The target is an acyl-CoA thioesterase/BAAT N-terminal domain-containing protein from Clostridioides difficile. Its binding site combines an available strand edge, a largely hydrophobic helix surface, and neighboring loops bearing aromatic and charged side chains. A 63-residue minibinder lays its first strand along that edge and two helices across the rest.

Target sequence: MKVNVYNVESFVDERLKIMVSDLIPNTKLKISVKMEFPWCKGEEFSSYGVFCSNEKGEVDLDLVEPIEGTYKADNCMGLIYSLEKSKTEGKNFAENISIDKPIIMNMIFETSIERKEVELKRIFKSEDITTKYISDEFIGKLFYKQNSNNKTILMLGGSDGNLDALDLLAAPLASRGFQCTNSCILCFRRVTR

Starting binder sequence: MYIKIIFPDDDDDLKEILRILGELLLSNLFAAASDGKVKGVEITVERVDGYRIIRISFEFSSS

Folding the sequences together gives this model.
């Protein structure tokens, strides 16, 4: 069994491609994914699909739907999109969300005779992104790509005041050259003049 | 939860921002920021005075 994943290290907004070859023709392949968020250990998410190899001993996850699994589509991203909580530890609250660490996923490829594991890293923020806190006219965060011609966007959150939740969107956007200024309604400073 | 994204009116930029947003929503990453379950998401796009505005409203399950 030969497993090709493009790419094992990718941004959270990138689609994967998964191709398995050198299988016994017309045989079952199970692919499963397990992950934990880096800020919420003890909560496991999982997905899986069972596939039948073709006459060439191949499975291209973009060409075939799983015959059994957590999703029904001829799209390999179904393994990512159908991740759901599979173990509950109960007392762990989500710590502060942090976009500085990748999400680690473990992919397991199994047939009747073989098992292979592949580690995926899903990255929020490229290494050239700078974060600045703003405490001038308003309270917020600035995300921008160093040494780049950034395009400016303004991102506003709701009344819950959770500025850190906006980081999940701001970091990928900044990695693509969209400089983000994040704030929320409750973070605006009153100007007294 | 509600998110408003404001940027200069450019169709290629809109397309790329919506692509990134779609991947994050489909990957359920915003559920990790909430102790609740996201039941649904509403996205609207409009043009105002040379700007594009994307509004994202999350519906949470409270059961």
């Amino acid at each position: 069994m030969k497993v090709n994943v493009y790419n094992v290290e990718s941004f959270v907004d990138e689609r994967l491609k998964i191709m398995v070859s050198d299988l016994i023709p017309n045989t079952k392949l199970k692919i499963s994914v397990k992950m934990e968020f880096p800020w919420c250990k003890g909560e496991e998410f999982s997905s899986y699909g069972v596939f039948c190899s073709n006459e060439k001993g191949e499975v291209d996850l973009d060409l075939v739907e799983p015959i059994e699994g957590t999703y029904k589509a001829d799209n390999c991203m179904g393994l990512i999109y159908s991740l759901e909580k599979s173990k509950t530890e109960g007392k762990n609250f989500a710590e502060n969300i942090s976009i500085d660490k990748p999400i680690i996923m473990n992919m397991i490829f199994e047939t009747s005779i073989e098992r292979k594991e592949v580690e995926l890293k899903r990255i929020f923020k490229s290494e050239d992104i700078t974060t600045k806190y703003i405490s001038d006219e308003f309270i917020g965060k600035l995300f921008y790509k160093q040494n780049s011609n950034n395009k400016t966007i303004l991102m506003l959150g709701g009344s819950d005041g959770n500025l850190d939740a906006l980081d999940l969107l701001a970091a990928p956007l900044a990695s693509r050259g969209f400089q983000c200024t994040n704030s929320c309604i409750l973070c605006f400073r009153r100007v007294t003049r | 939860m509600y998110i408003k994204i404001i940027f200069p009116d450019d169709d290629d930029d809109l397309k790329e921002i919506l692509r990134i947003l779609g991947e994050l929503l489909l990957s359920n990453l915003f559920a990790a920021a909430s102790d609740g379950k996201v039941k649904g998401v509403e996205i609207t796009v409009e043009r105002v005075d040379g700007y594009r505005i994307i509004r994202i409203s999350f519906e949470f399950s409270s059961s």

All structures are computed, and whether binding rises or falls is a prediction that no measurement has confirmed. Mutations always refer to the binder. Each mutant is built on and compared with the baseline, the best design so far.

Q: What happens when the starting binder receives K4R, A32S and F58I?

A: Predicted binding is stronger, and this mutant becomes the baseline. Ser32, in the second helix, keeps alanine's packing against target Phe37 and Trp39 and adds a hydrogen bond to Trp39. Arg4 preserves the first strand's backbone bond to target Leu156, while position 58 makes no lasting target contact. The new hydrogen bond may help, but it is not tested alone.

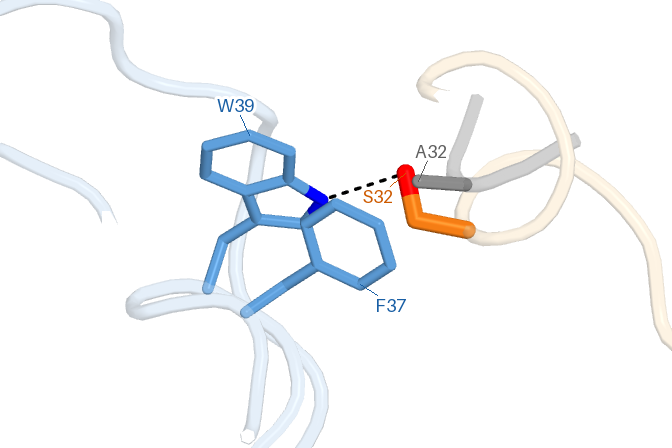
A32S beside target Phe37 and Trp39, with the old side chain gray, the new one orange and target residues blue. In every panel, a dashed line is a polar contact in that particular model; the description keeps to bonds found in a majority of the models.

Q: How do I6M and L21I fare?

A: Predicted binding is about the same, so the baseline stays. Met6 keeps its backbone bond to target Leu154 but loses the side-chain packing. In the first helix, Ile21 meets target Leu169 as leucine does, suggesting that a similarly sized hydrophobic residue serves.

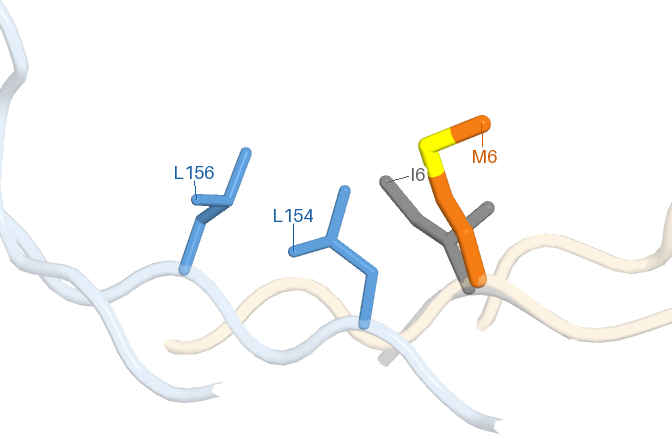
I6M with target Leu154 and Leu156.

Q: What follows from D13L, I17Y and S32V?

A: They are expected to reduce affinity sharply and are dropped. In the first helix, Leu13 cannot form aspartate's salt bridge to target Lys151, and Tyr17 loses isoleucine's contact with target Phe178. Val32 gives up the hydrogen bond to target Trp39. Any of these losses could contribute.

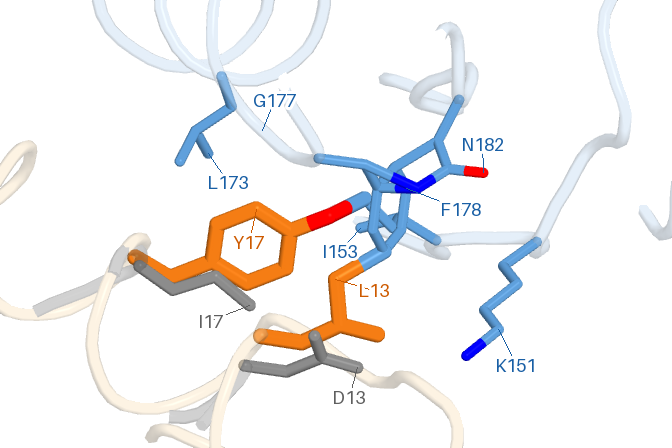
I17Y and D13L among target Lys151, Ile153, Leu173 and Phe178.

Q: What about M1L with E23A?

A: Predicted binding is weaker, and neither is kept. Glu23, in the first helix, forms a salt bridge with target Arg15 and a hydrogen bond with target Tyr81; alanine can make neither. Met1 only grazes the target before becoming leucine, so the lost glutamate is the likelier cause.

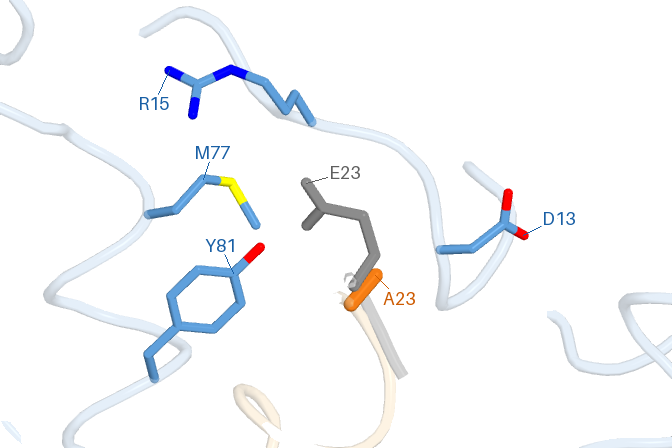
E23A near target Asp13, Arg15 and Tyr81.

Q: How does the binder respond to R19T, A31I and K37R?

A: Expected affinity hardly moves, and the baseline stands. Thr19 loses arginine's salt bridge to target Asp13 but also removes a positive charge near target Arg176. In a loop, Arg37 loses lysine's salt bridge to target Glu84. Ile31 reaches target Phe37 as well as Phe45, so gains and losses may cancel.

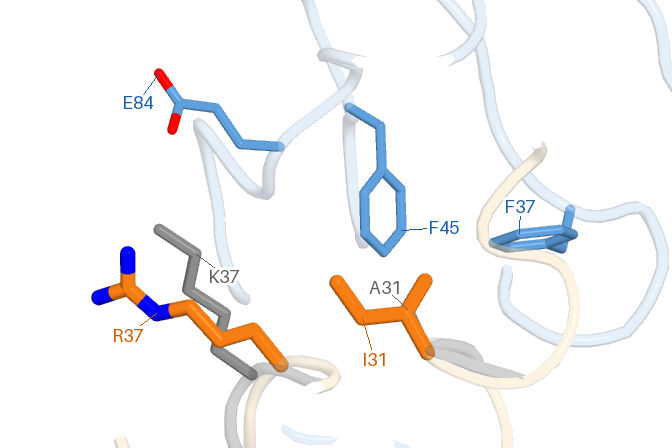
A31I and K37R with target Phe37, Phe45 and Glu84.

Q: What do Y2L and E23Y do?

A: The pair is expected to reduce affinity and is set aside. Leu2 retains the backbone bond to target Gly158. Tyr23 still lies against target Asp13 and Arg15, but the salt bridge and the bond to target Tyr81 disappear. As with alanine, packing apparently cannot replace the carboxylate.

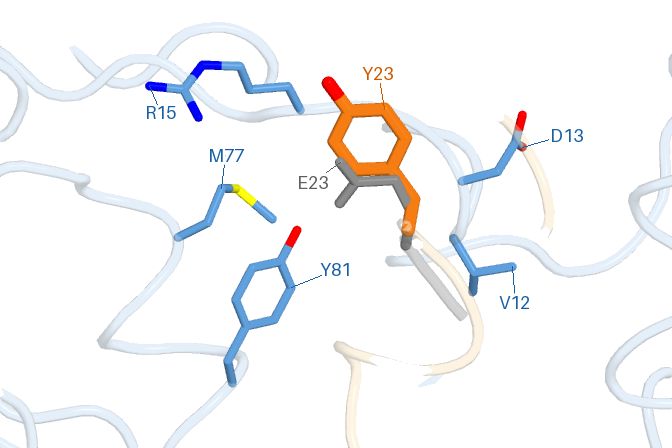
E23Y near target Asp13, Arg15 and Tyr81.

Q: Where do I5L and L26S lead?

A: Predicted binding is stronger, giving a new baseline. Leu5, on the pairing strand, touches target Ile153 as well as Met155, perhaps because its different branching fits this hydrophobic surface more closely. The smaller Ser26 still contacts target Tyr81. Their separate contributions are unknown.

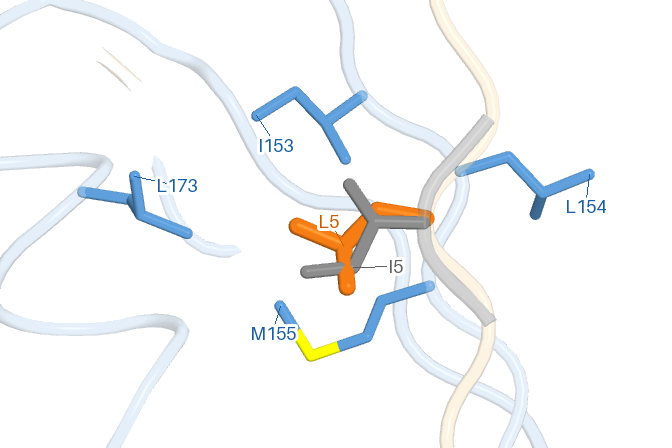
I5L among target Ile153, Leu154, Met155 and Leu173.

Q: What is the effect of Y2K, S34K and D35N?

A: Little changes in predicted binding, and none is carried forward. Lys2 keeps the bond to target Gly158, which uses only backbone atoms. Loop positions 34 and 35 just brush target Lys85 beforehand, and neither gains a firm contact.

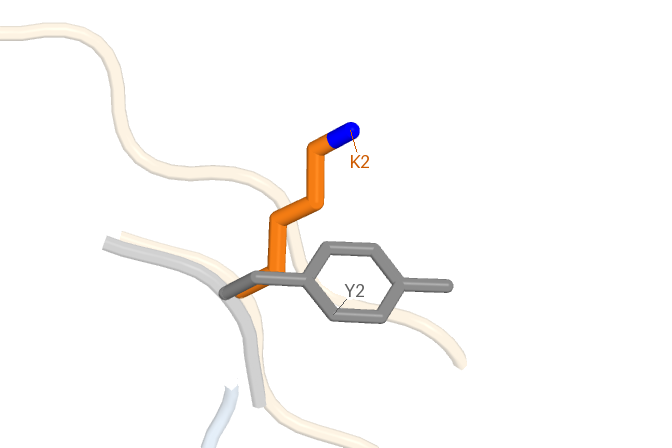
Y2K, with no target residue close enough to draw.

Q: How do I6V, S26W and D35W compare with the baseline?

A: Predicted binding is weaker, so they are discarded. Val6 loses packing on target Leu154, although Met6 does too without an evident penalty. Trp26 stays against target Tyr81, and Trp35 reaches target Ile97 and Ala165. Binder residues 20, 24 and 30 each lose a contact, so the bulky rings may disturb how the helices sit.

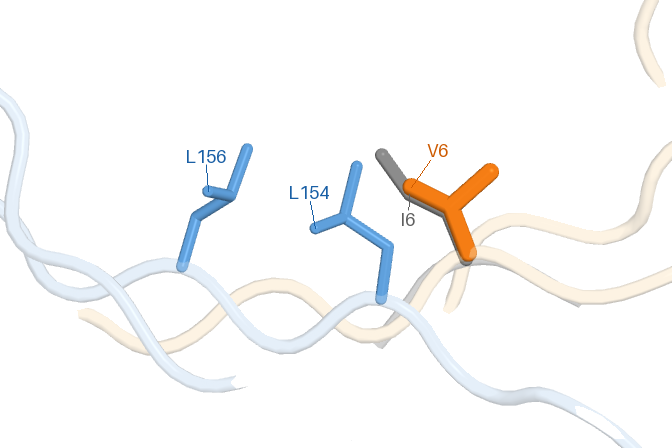
I6V with target Leu154 and Leu156.

Q: What comes of R4K, L21E and L29R?

A: This combination is expected to reduce affinity and is not adopted. Lys4 retains arginine's contacts with target Leu156. Glu21 loses the packing on target Leu169, and Arg29, in the second helix, trades target Phe124 for Val12. Placing charges against hydrophobic surface probably carries a cost.

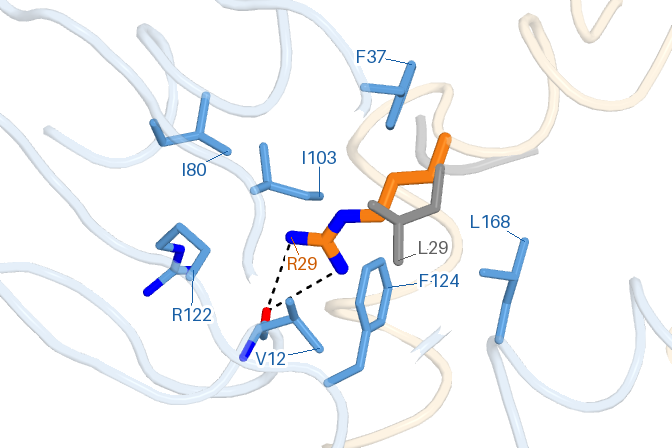
L29R among target Val12, Phe37, Phe124 and Leu168.

Q: What happens with R4D, L5M and L24Q?

A: Predicted binding is weaker, leaving the baseline in place. Asp4 keeps the backbone bond but is apparently too short to pack on target Leu156. Met5 preserves leucine's contacts. Gln24 adds a hydrogen bond to the backbone of target Leu168, but puts a polar amide among target Val12, Leu169 and Pro172, which may favor leucine.

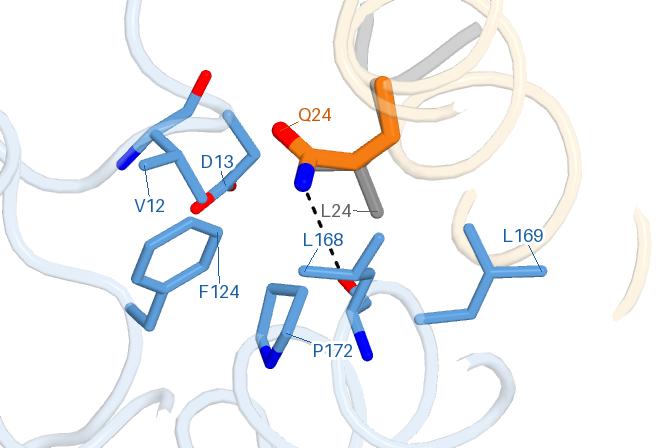
L24Q among target Val12, Leu168, Leu169 and Pro172.

Q: And with M1D, R4D and L21M?

A: Predicted binding is far weaker, and the mutant is dropped. Asp1 loses methionine's packing on target Ala165, and Asp4 again loses packing on target Leu156. Met21 touches target Leu173 in addition to Leu169. The two new acidic residues are plausible culprits, but the contacts do not explain so large a fall.

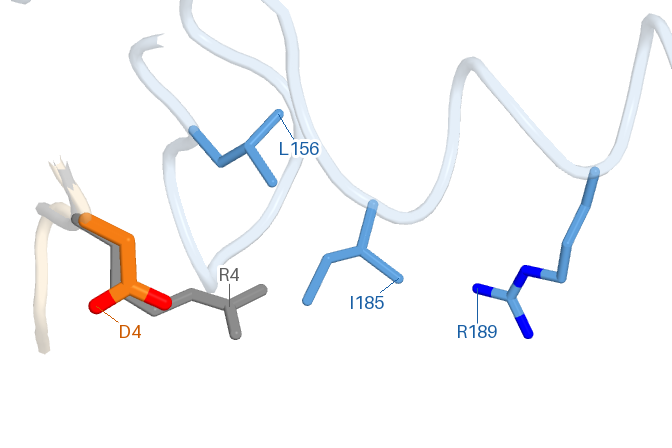
R4D with target Leu156, Ile185 and Arg189.

Q: What results from I6Y, L21W and L24H?

A: These are expected to reduce affinity greatly and are not retained. Tyr6 adds packing on target Leu156, Trp21 extends to target Met155 and Leu173, and His24 reaches target Phe124. Trp21 and His24 also hydrogen-bond to the target backbone. More contact need not mean a better fit: the three rings may crowd a surface suited to aliphatic side chains.

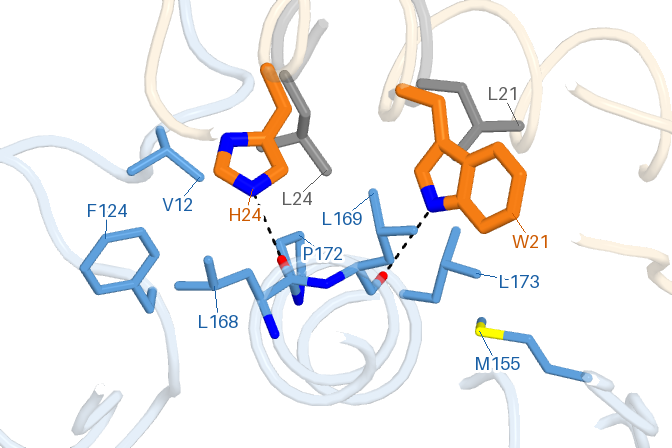
L24H and L21W with target Phe124, Met155, Leu168, Leu169 and Leu173.

Q: How do R4K and D35G perform?

A: Expected affinity is essentially unchanged, and the baseline remains. Lys4 packs on target Leu156 and bonds to its backbone, just as arginine does, suggesting that either long, basic side chain serves. Gly35 gives up only a marginal contact with target Lys85.

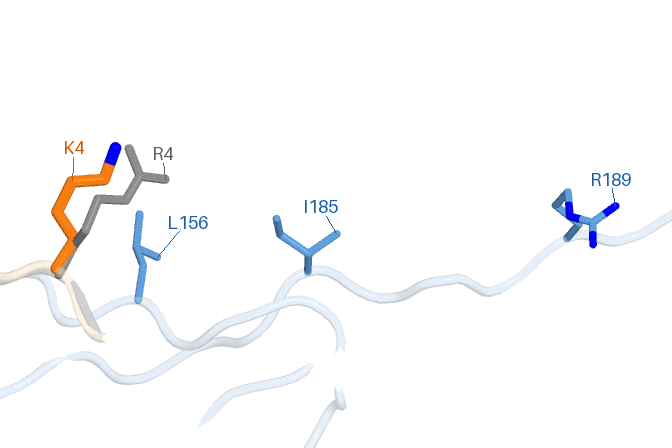
R4K with target Leu156, Ile185 and Arg189.

Q: What do Y2K, A33V and S62P bring?

A: They are expected to enhance affinity, and the mutant becomes the baseline. Val33, in the second helix, packs on target Ile97, which alanine scarcely reaches. Lys2 keeps its backbone bond to target Gly158, and position 62 has no stable target contact before or after. Valine's added hydrophobic contact is a reasonable explanation, though it is not isolated.

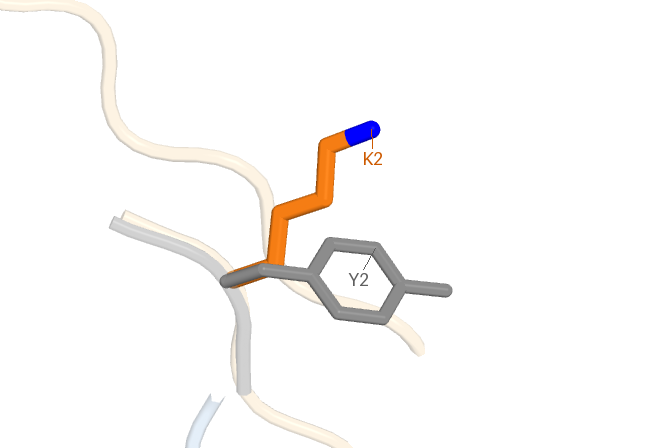
Y2K, shown without target residues because none lies close enough.

Q: What changes with A31S, D35N and Y51L?

A: Predicted binding stays level, so none is kept. Ser31 contacts target Phe45 as alanine does. Asn35 loses a backbone hydrogen bond to target Lys85 that this baseline makes, and position 51, in the third strand, remains outside the interface.

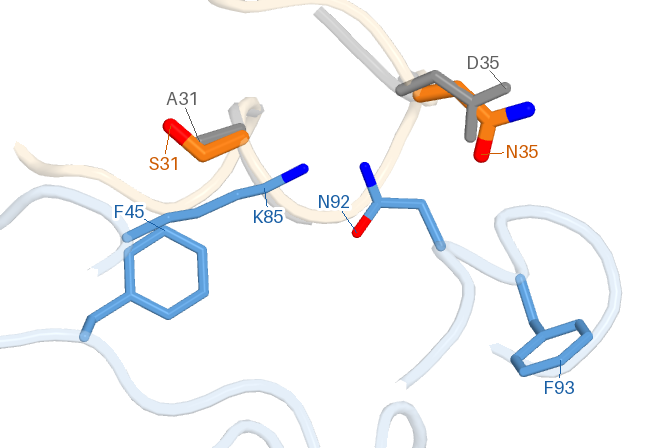
D35N and A31S with target Phe45, Lys85, Asn92 and Phe93.

Q: What about P8E, S34K and R55D?

A: There is no clear shift in predicted binding, and the baseline holds. Position 8 skims target Thr152 either way, Lys34 only brushes target Phe93, and position 55 makes no steady target contact. These peripheral positions appear to tolerate changes in charge.

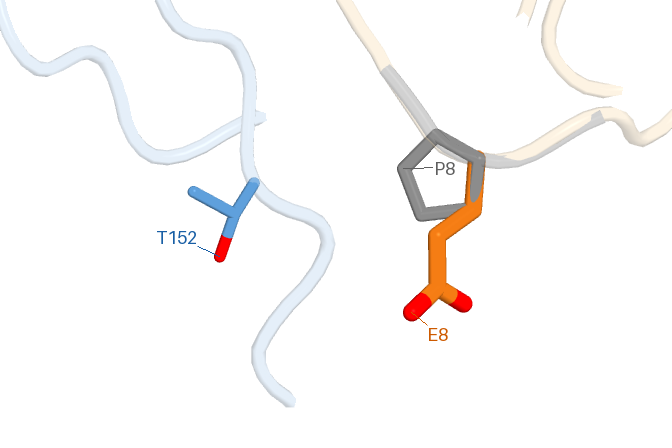
P8E beside target Thr152.

Q: How do N28A and A31S turn out?

A: Predicted binding is similar, and they are not carried forward. In the loop between the helices, Ala28 exchanges asparagine's hydrogen bond to the backbone of target Leu83 for packing on target Phe37, Phe45 and Leu83. Ser31 gains a backbone bond to target Lys85. The exchange appears roughly even.

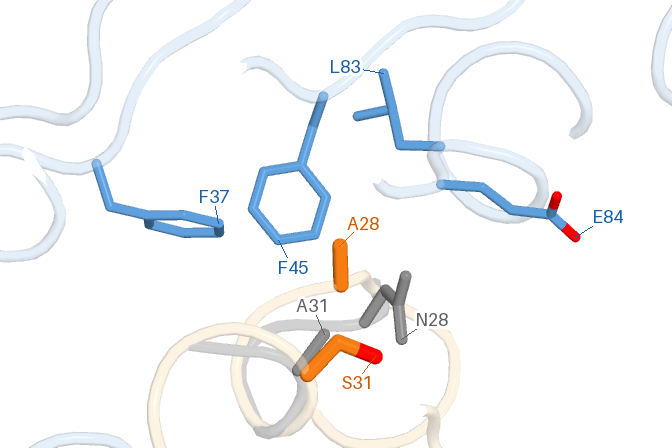
N28A and A31S with target Phe37, Phe45, Leu83 and Glu84.

The best design carries Y2K, K4R, I5L, L26S, A32S, A33V, F58I and S62P. Its predicted binding is far stronger than the starting binder's, and its interface is modelled with confidence.

Final binder sequence: MKIRLIFPDDDDDLKEILRILGELLSSNLFASVSDGKVKGVEITVERVDGYRIIRISIEFSPS

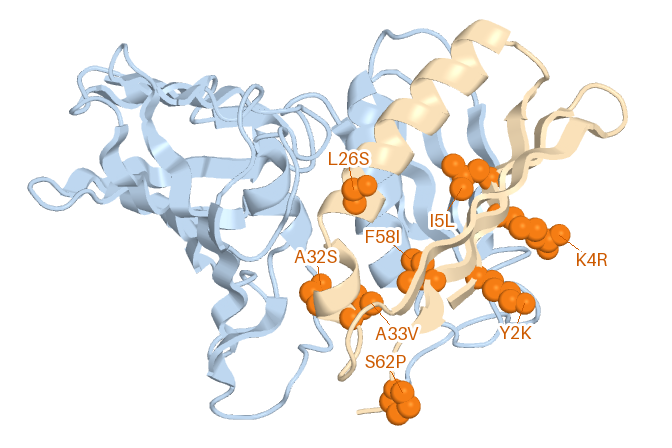
The final complex, with the target pale blue, the binder pale orange and side chains that differ from the start as orange spheres.

The predictions favor a strand whose positions 2, 4 and 6 pair with the backbone of target Gly158, Leu156 and Leu154. Binder Ile3, Leu5, Ile17, Ile20, Leu21 and Leu24 supply medium-sized aliphatic side chains to the hydrophobic surface around target Ile153, Met155, Leu169 and Leu173. Position 4 suits arginine or lysine. Around this core, the models favor binder Glu23 facing target Arg15 and Tyr81, and binder Asp13 facing target Lys151. In the second helix, they favor a hydrophobic residue at 29, serine at 32 beside target Trp39, and valine at 33 against target Ile97.

They argue against losing the carboxylate at 23, acidic residues at 1 and 4, charged or polar replacements for the leucines at 21, 24 and 29, and large rings at 17, 21 and 24. Because every mutant combines mutations, these preferences are inferences, best supported where they recur, as at position 23.